# Side-chain replacements in a minibinder against a phasin domain

The target is a phasin domain-containing protein from Rhodobacterales.

Target sequence: MTKEKQVPSVLPELLKMAGTPLALNPLVKPQVEQFWDAQEKLLQEAEAFTRHWFARRHEATKSAMDAAKKATVSANDPTEAMQAMADWQRHSVERIAEDAGEWMDMVARCTGHVVRSEAQVSEEALEEAVRQTKSATKSKSATPV

Starting binder sequence: LSELERAGAEATTEEEFERFKRVFFRELLEAARRGGPSGVRAQRDLLILFSHYFEKFIFLRFLQ

Structure prediction before any mutation:
């Protein structure tokens, strides 16, 4: 659904199109729809990445609290406390690698969404041009010989 | 040393960590404004540095 916009009155043929917002014009509509579809997909990717990134920050915080708890209970056993710290730091490295990997995967998927959107816009523009050519040909055929 | 890396390494108090976060967001916005492949790589590197010093700060605070 598109909002109607005021259009310059100097173009009477465009007055018919002015009652149809530019986003509903058959030559423009596919570009607008693909633009907004791509934007929604990019937002979904950003949301998922952000959710996962913060989840890893929460996991880091919770596991650090648990590691500190273990170190306090094991105060008379420094080897056990050192192993708890080392284990936490190993998982920390893994979380950071996941951050980097997920970022790169997100960028690749976002690039794919944009490329696919551009390809779909080109395909739909070609299909509309064919429809308009076909319509013009049909009008010529409907004219009495 | 980058400003973010120094701020992260020096952060031992909540106030210093708040400064570290401010530096991070400022640099993240600058990398986003730059755009392109170099901007994307800069954002990746900033996120990795933030994650590293965030976890370092949290862990050391809980162990002390």

All structures and outcomes here are computed, with each effect judged by how a structure predictor scores the interface and nothing measured in a laboratory.

## The C-terminal half of the third helix

The first candidate, F62A, is predicted to boost binding greatly. On the binder's third helix, F62 lies against target T61, A64 and M65, and alanine keeps the latter two. Farther away, binder L28 now meets target W103, binder Q43 forms a hydrogen bond to that tryptophan, and binder V40 leaves target V107. Removing the bulky ring may let the whole helix settle differently. F62A becomes the running best.

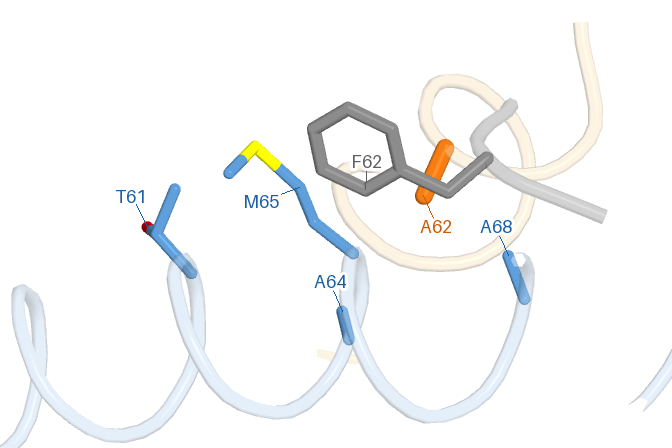
F62A beside target T61, A64, M65 and A68, with the old side chain gray, the new one orange and target residues blue. These views use one predicted model apiece and draw its polar contacts as dashes; some don't hold up in repeat predictions, and the text doesn't count them.

With E55R, predicted affinity falls steeply. Binder E55 forms salt bridges with target R57 and R95, hydrogen bonds to S92 and rests against W88. The arginine variant cannot be placed on the target with confidence, plausibly because it brings a positive charge between two others. The glutamate stays.

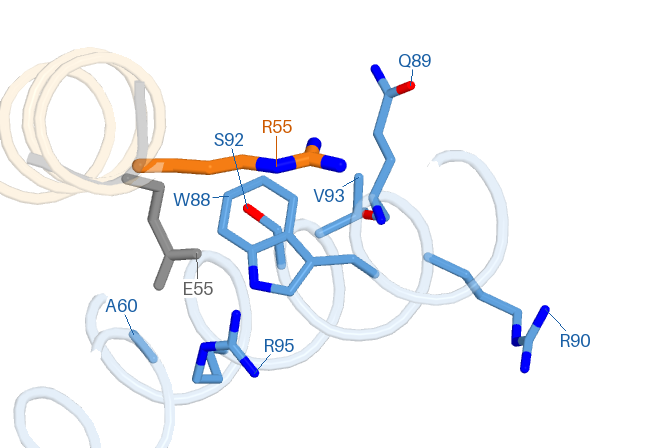
E55R laid onto the earlier pose, near target W88, S92 and R95.

F59V/A62I is far inferior by the score and is set aside. Binder F59 spans target A64, M85 and W88, whereas valine reaches only W88. Isoleucine at binder position 62 touches the same residues as alanine. Lost aromatic coverage and added branched bulk are both reasonable explanations, and this pair cannot separate them.

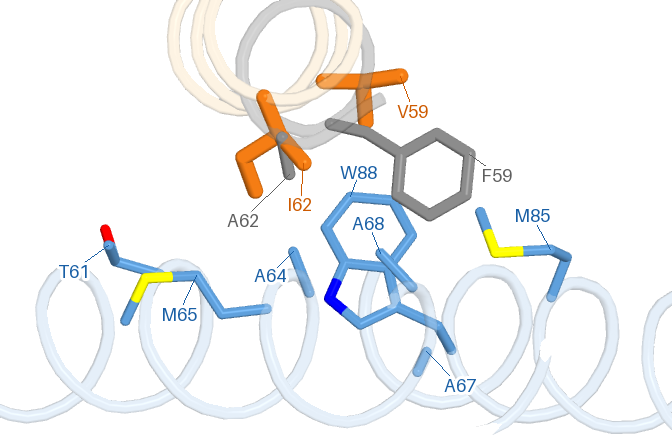
F59V/A62I among target residues including A64, M65, M85 and W88.

A62L alone is expected to reduce affinity. Leucine keeps target A64 but exchanges M65 for A68 and W88, while target W103 loses its contact with binder L28 and its hydrogen bond with binder Q43. Both arrived with F62A, which suggests that bulk at this end alters the seating of the other. Alanine is retained.

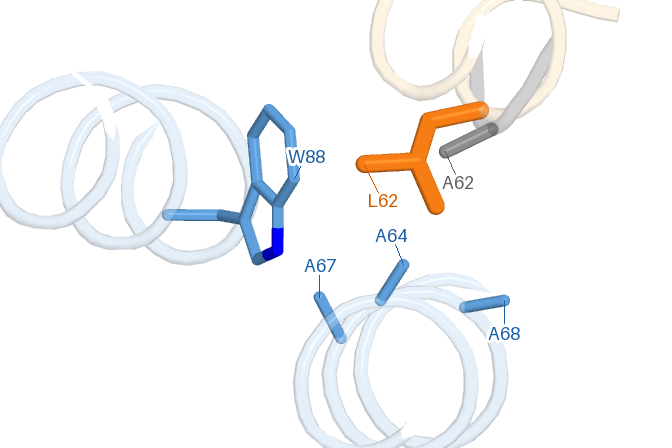
A62L near target A64, A67, A68 and W88, with the old binder laid onto the new pose.

Predicted affinity rises sharply with I48V/F54Q. Binder I48 sits against target A100, while the shorter valine only grazes I96 and A100. Glutamine at binder position 54 keeps the phenylalanine's contact with target R57 and adds W53. Binder L47 also gains target A100, and binder E55 fits more closely against target R95. A flexible polar side chain may suit the arginine's surroundings better than a ring, though neither replacement can be credited alone. Both join F62A in the running best.

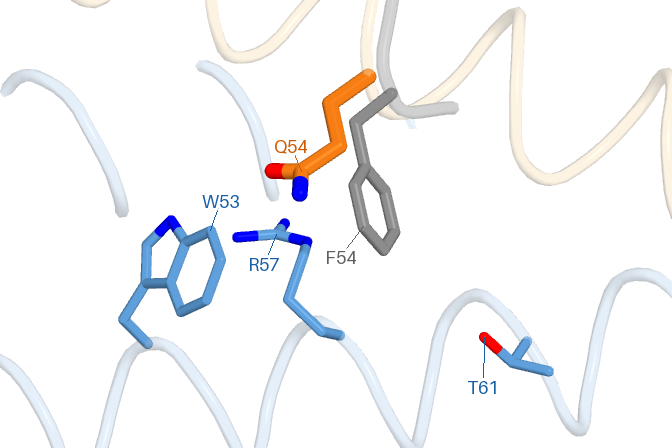
F54Q with target W53, R57 and T61.

## The supporting helices and the start of the third

A9R, in the binder's first helix, is predicted to be very harmful and is not kept. Neither residue has a lasting contact with the target. Even so, binder L28 leaves target W103, binder Q43 trades its hydrogen bond to W103 for simple packing, and binder L47 loses target A100. A long charged side chain might disturb how the binder's own helices fit together, but the contacts do not establish a cause.

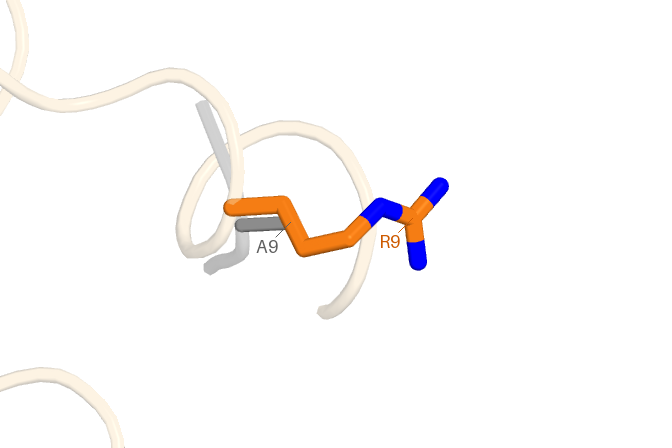
A9R, with no target residue close enough to draw.

The candidate E16G/S38E is expected to reduce affinity substantially, so the running best stands. These positions, in the binder's second and third helices, make no steady target contact before or after. The L28 contact and Q43 hydrogen bond to target W103 disappear again, as binder V40 moves against target V107. The effect appears indirect and cannot be assigned to either replacement.

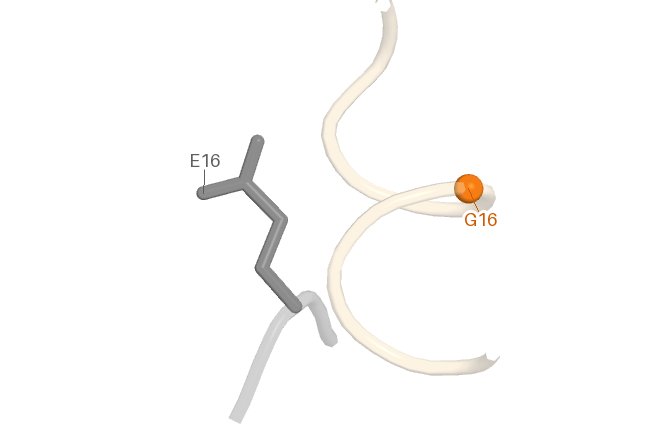
E16G, with the old binder laid onto the new pose and no target residue near enough to show.

P37E is inferior by the score, and proline remains. Neither side chain engages the target from this spot at the start of the binder's third helix. Binder Q54 loses target W53 and binder E55 loses its close packing with target R95, but why these distant contacts change is unclear.

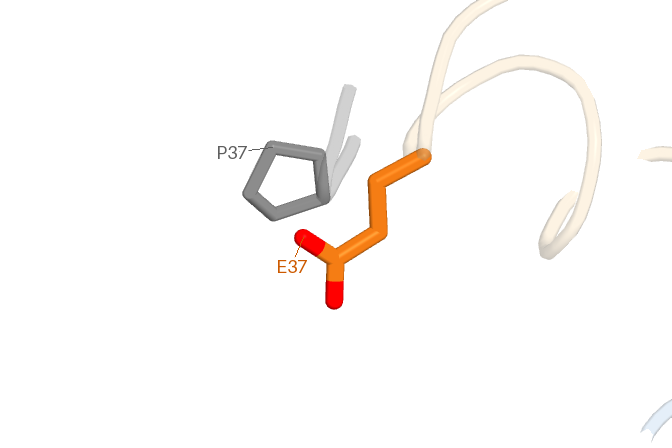
P37E, with no target residue in drawing range.

## The polar center

S51R is predicted to diminish binding severely and is dropped. Binder S51, midway along the third helix, nestles against target I96 and D99 and hydrogen bonds to D99. Arginine might seem a natural partner for that aspartate, yet the variant has no reliable bound arrangement. The likely inference is that a site fitted to a small hydroxyl lacks room for it.

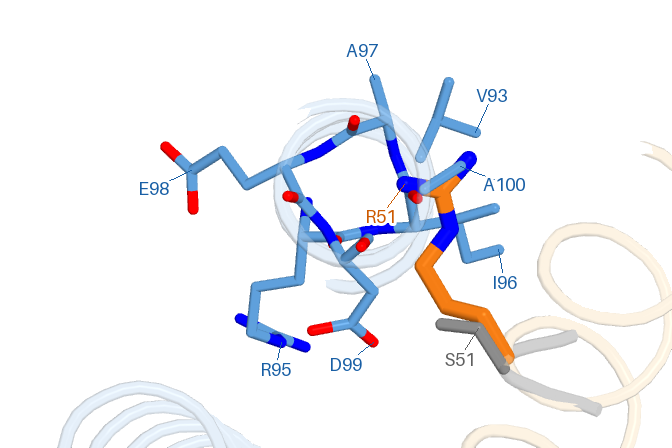
S51R laid onto the earlier pose, near target R95, I96, D99 and A100.

For E55N, predicted affinity falls far below that of the running best. The position of this variant on the target is also uncertain. Asparagine can form hydrogen bonds, but it is neutral and shorter than glutamate and cannot replace the salt bridges to target R57 and R95. Together with E55R, this points to a need for negative charge, perhaps also reach, and E55 is kept.

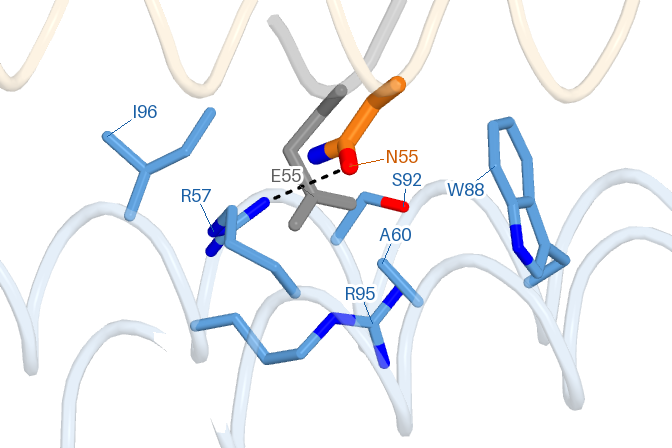
E55N with target R57, W88, S92 and R95 among its neighbors.

## The W103 patch, the scaffold and the central contacts

V40I is predicted to be strongly harmful and is not carried forward. Binder V40, early in the third helix, touches target M104. Isoleucine keeps that contact and adds target V107 and a backbone hydrogen bond to W103. Meanwhile, binder L28 and the Q43 hydrogen bond disengage from W103, and binder L47 leaves target A100. The local gains seem to come at the cost of a more favorable overall fit.

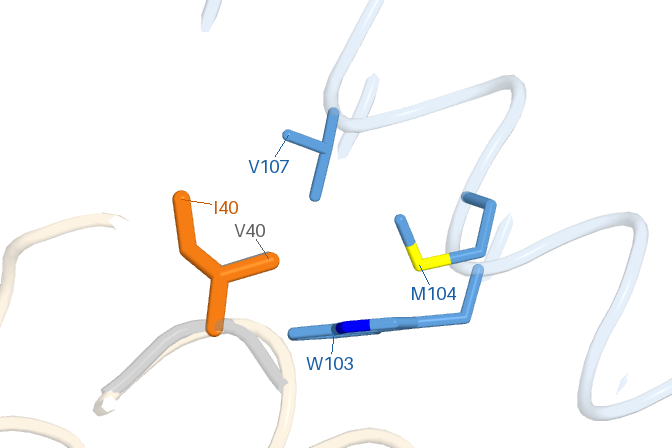
V40I beside target W103, M104 and V107, with the old binder laid onto the new pose.

E16G/F20L is predicted to be harmless, but offers no gain and is not adopted. Both positions lie in the binder's second helix without steady target contacts, and the interface loses only the packing of binder E55 against target R95. Since glycine is tolerated here, S38E becomes the likelier culprit in E16G/S38E, unless F20L is compensating.

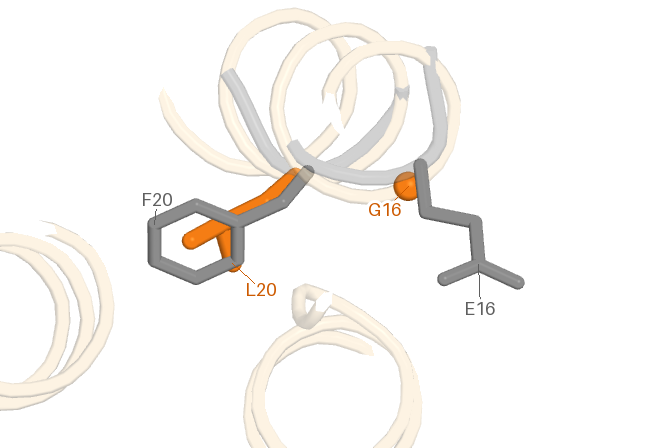
E16G/F20L, with no target residue close enough to appear.

By the score, E55K/A62V is greatly inferior, and neither replacement is kept. No dependable placement emerges to compare with the salt bridges of binder E55 or the fit of binder A62 against target A64 and M65. Lysine reverses the charge facing the target arginines, and valine adds bulk where alanine has been favored. E55R suggests that reversal could be enough, although valine may contribute.

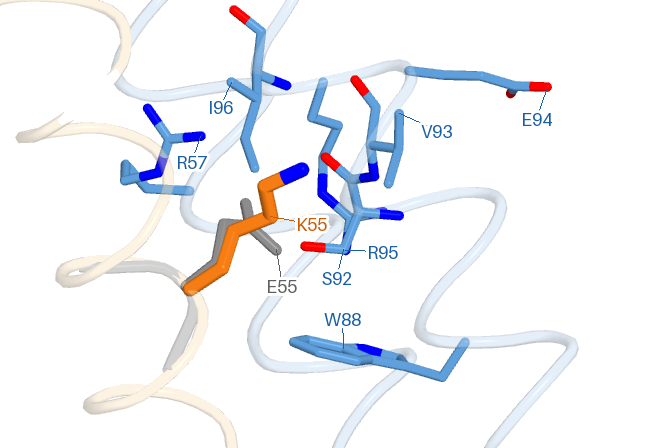
E55K laid onto the earlier pose, near target R57, W88, S92 and R95.

A large loss of affinity is expected from L47A. In the binder's third helix, L47 covers target A100 and W103, whereas alanine merely brushes W53 and D99 in a shifted pose. Binder V40 and R44 move onto W103 as the L28 contact and Q43 hydrogen bond vanish. Leucine's hydrophobic bulk probably holds the helix in register, and it stays.

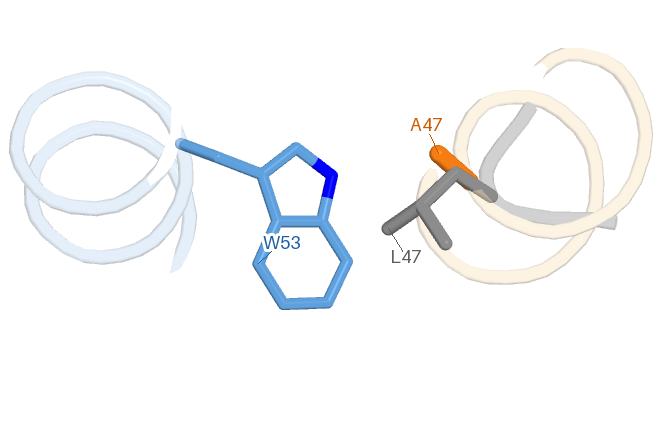
L47A and target W53, with the old binder laid onto the new pose.

E16G/L29A is predicted to diminish binding, leaving the running best unchanged. Neither second-helix position contacts the target consistently, but binder L29 adjoins L28, which loses target W103 along with the Q43 hydrogen bond. Given the neutral result for E16G/F20L, lost internal support from L29 is a plausible cause, though it is not isolated.

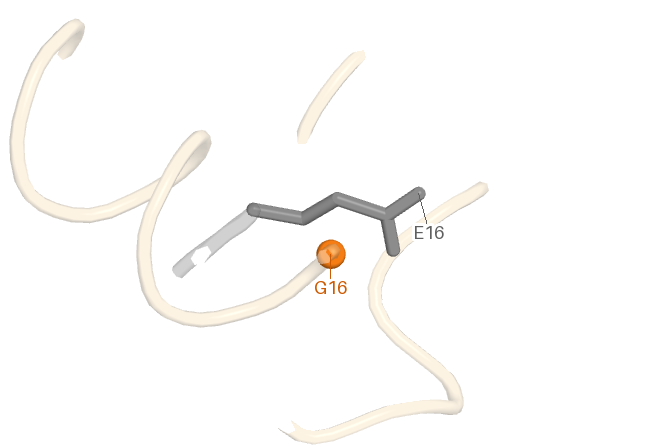
E16G, shown without target residues because none is close enough.

## The middle and end of the third helix

H52F leaves predicted affinity about the same. Binder H52 only skims target I96, and phenylalanine makes fuller contact, while binder E55 loses its packing against target R95. This position seems to accept either ring, with no evident reward for extra hydrophobic contact. Histidine remains in the running best.

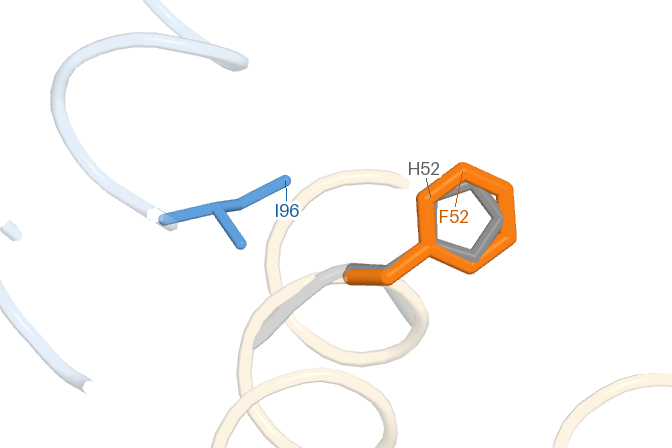
H52F next to target I96.

The pair F50I/S51D is expected to reduce affinity greatly and is discarded. Binder F50 lightly touches target W53, and isoleucine has no steady partner. Aspartate at binder position 51 gains a hydrogen bond to target W53 and a salt bridge with R57, but gives up serine's hydrogen bond to target D99 and puts a negative charge beside that carboxylate. The L28 contact and Q43 hydrogen bond to target W103 are also lost. Repulsion may outweigh the new bonds, although F50I could share responsibility.

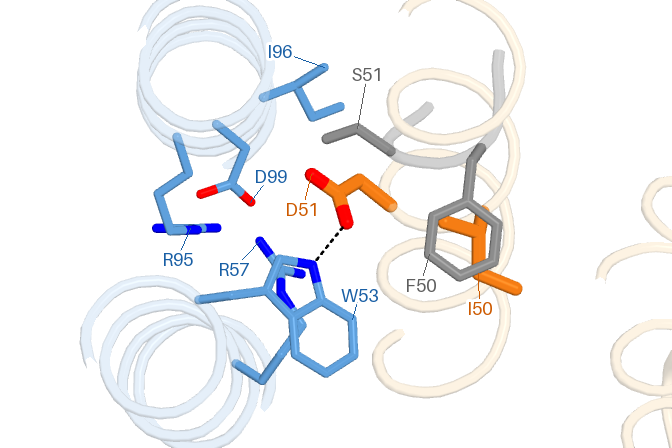
F50I/S51D with target W53, R57, R95, I96 and D99.

F59R/A62L is far inferior by the score and is not retained. Binder F59 lies against target A64 and W88, but arginine leaves both to hydrogen bond with target Q89. Leucine at binder position 62 swaps target M65 for A68. The pose shifts, and the contacts around target W103 rearrange. A62L is already unfavorable alone, and removing the ring from a hydrophobic patch probably adds to the cost.

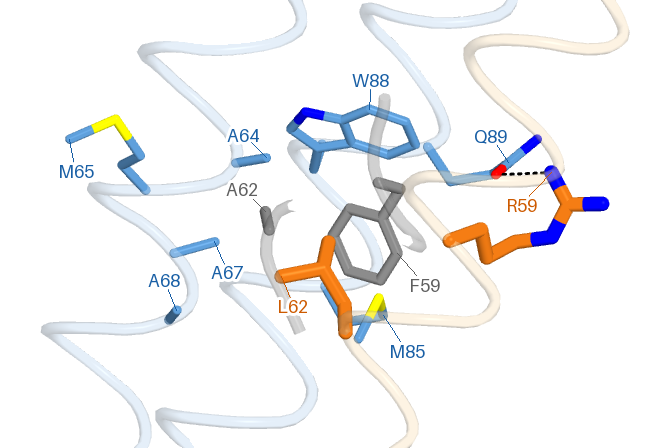
F59R/A62L near target A64, M65, A68, W88 and Q89.

## The interface as a whole

The best design overall is I48V/F54Q/F62A, which is far superior to the starting binder by the score and has a confidently predicted interface.

Final binder sequence: LSELERAGAEATTEEEFERFKRVFFRELLEAARRGGPSGVRAQRDLLVLFSHYQEKFIFLRALQ

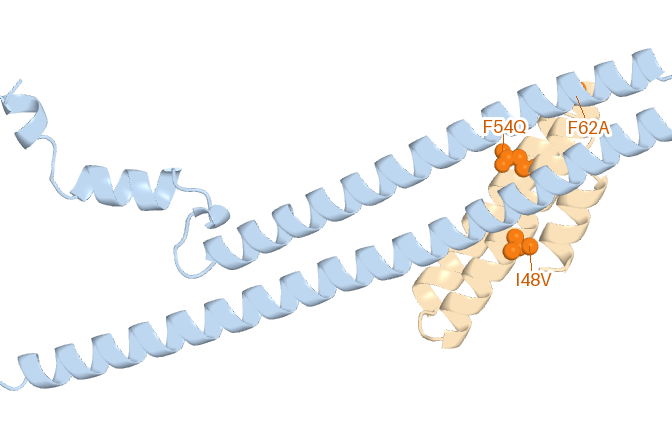
The whole final complex, with the target pale blue, the binder pale orange and the side chains changed by I48V/F54Q/F62A as orange spheres.

The predictions favor a binder helix with a polar center and hydrophobic contacts on either side. At the center, they call for glutamate at binder position 55 to pair with target R57 and R95, and a small neutral hydrogen-bonding residue, serine, at 51 to meet target D99. Binder V48 and Q54 are favored as a pair. Every candidate that removes the charge at 55 or introduces one at 51 is far inferior by the score.

Toward the binder's C-terminus, the preferred arrangement has an aromatic ring at 59 against target A64 and W88, and a small alanine at 62 against target A64 and M65. Binder I58 covers target A60 and T61, though alternatives there are untested. On the other side, binder L47 supplies hydrophobic bulk against target A100 and W103, while binder V40 and R44 rest on target M104.

The contact from binder L28 and the hydrogen bond from binder Q43 to target W103 are worth preserving, since many inferior candidates lose both, although they may only be signs of a favorable pose. The predictions argue against enlarging binder positions 40 or 62, shrinking 47, or assuming that residues outside the interface, such as binder A9 and P37, are free to change.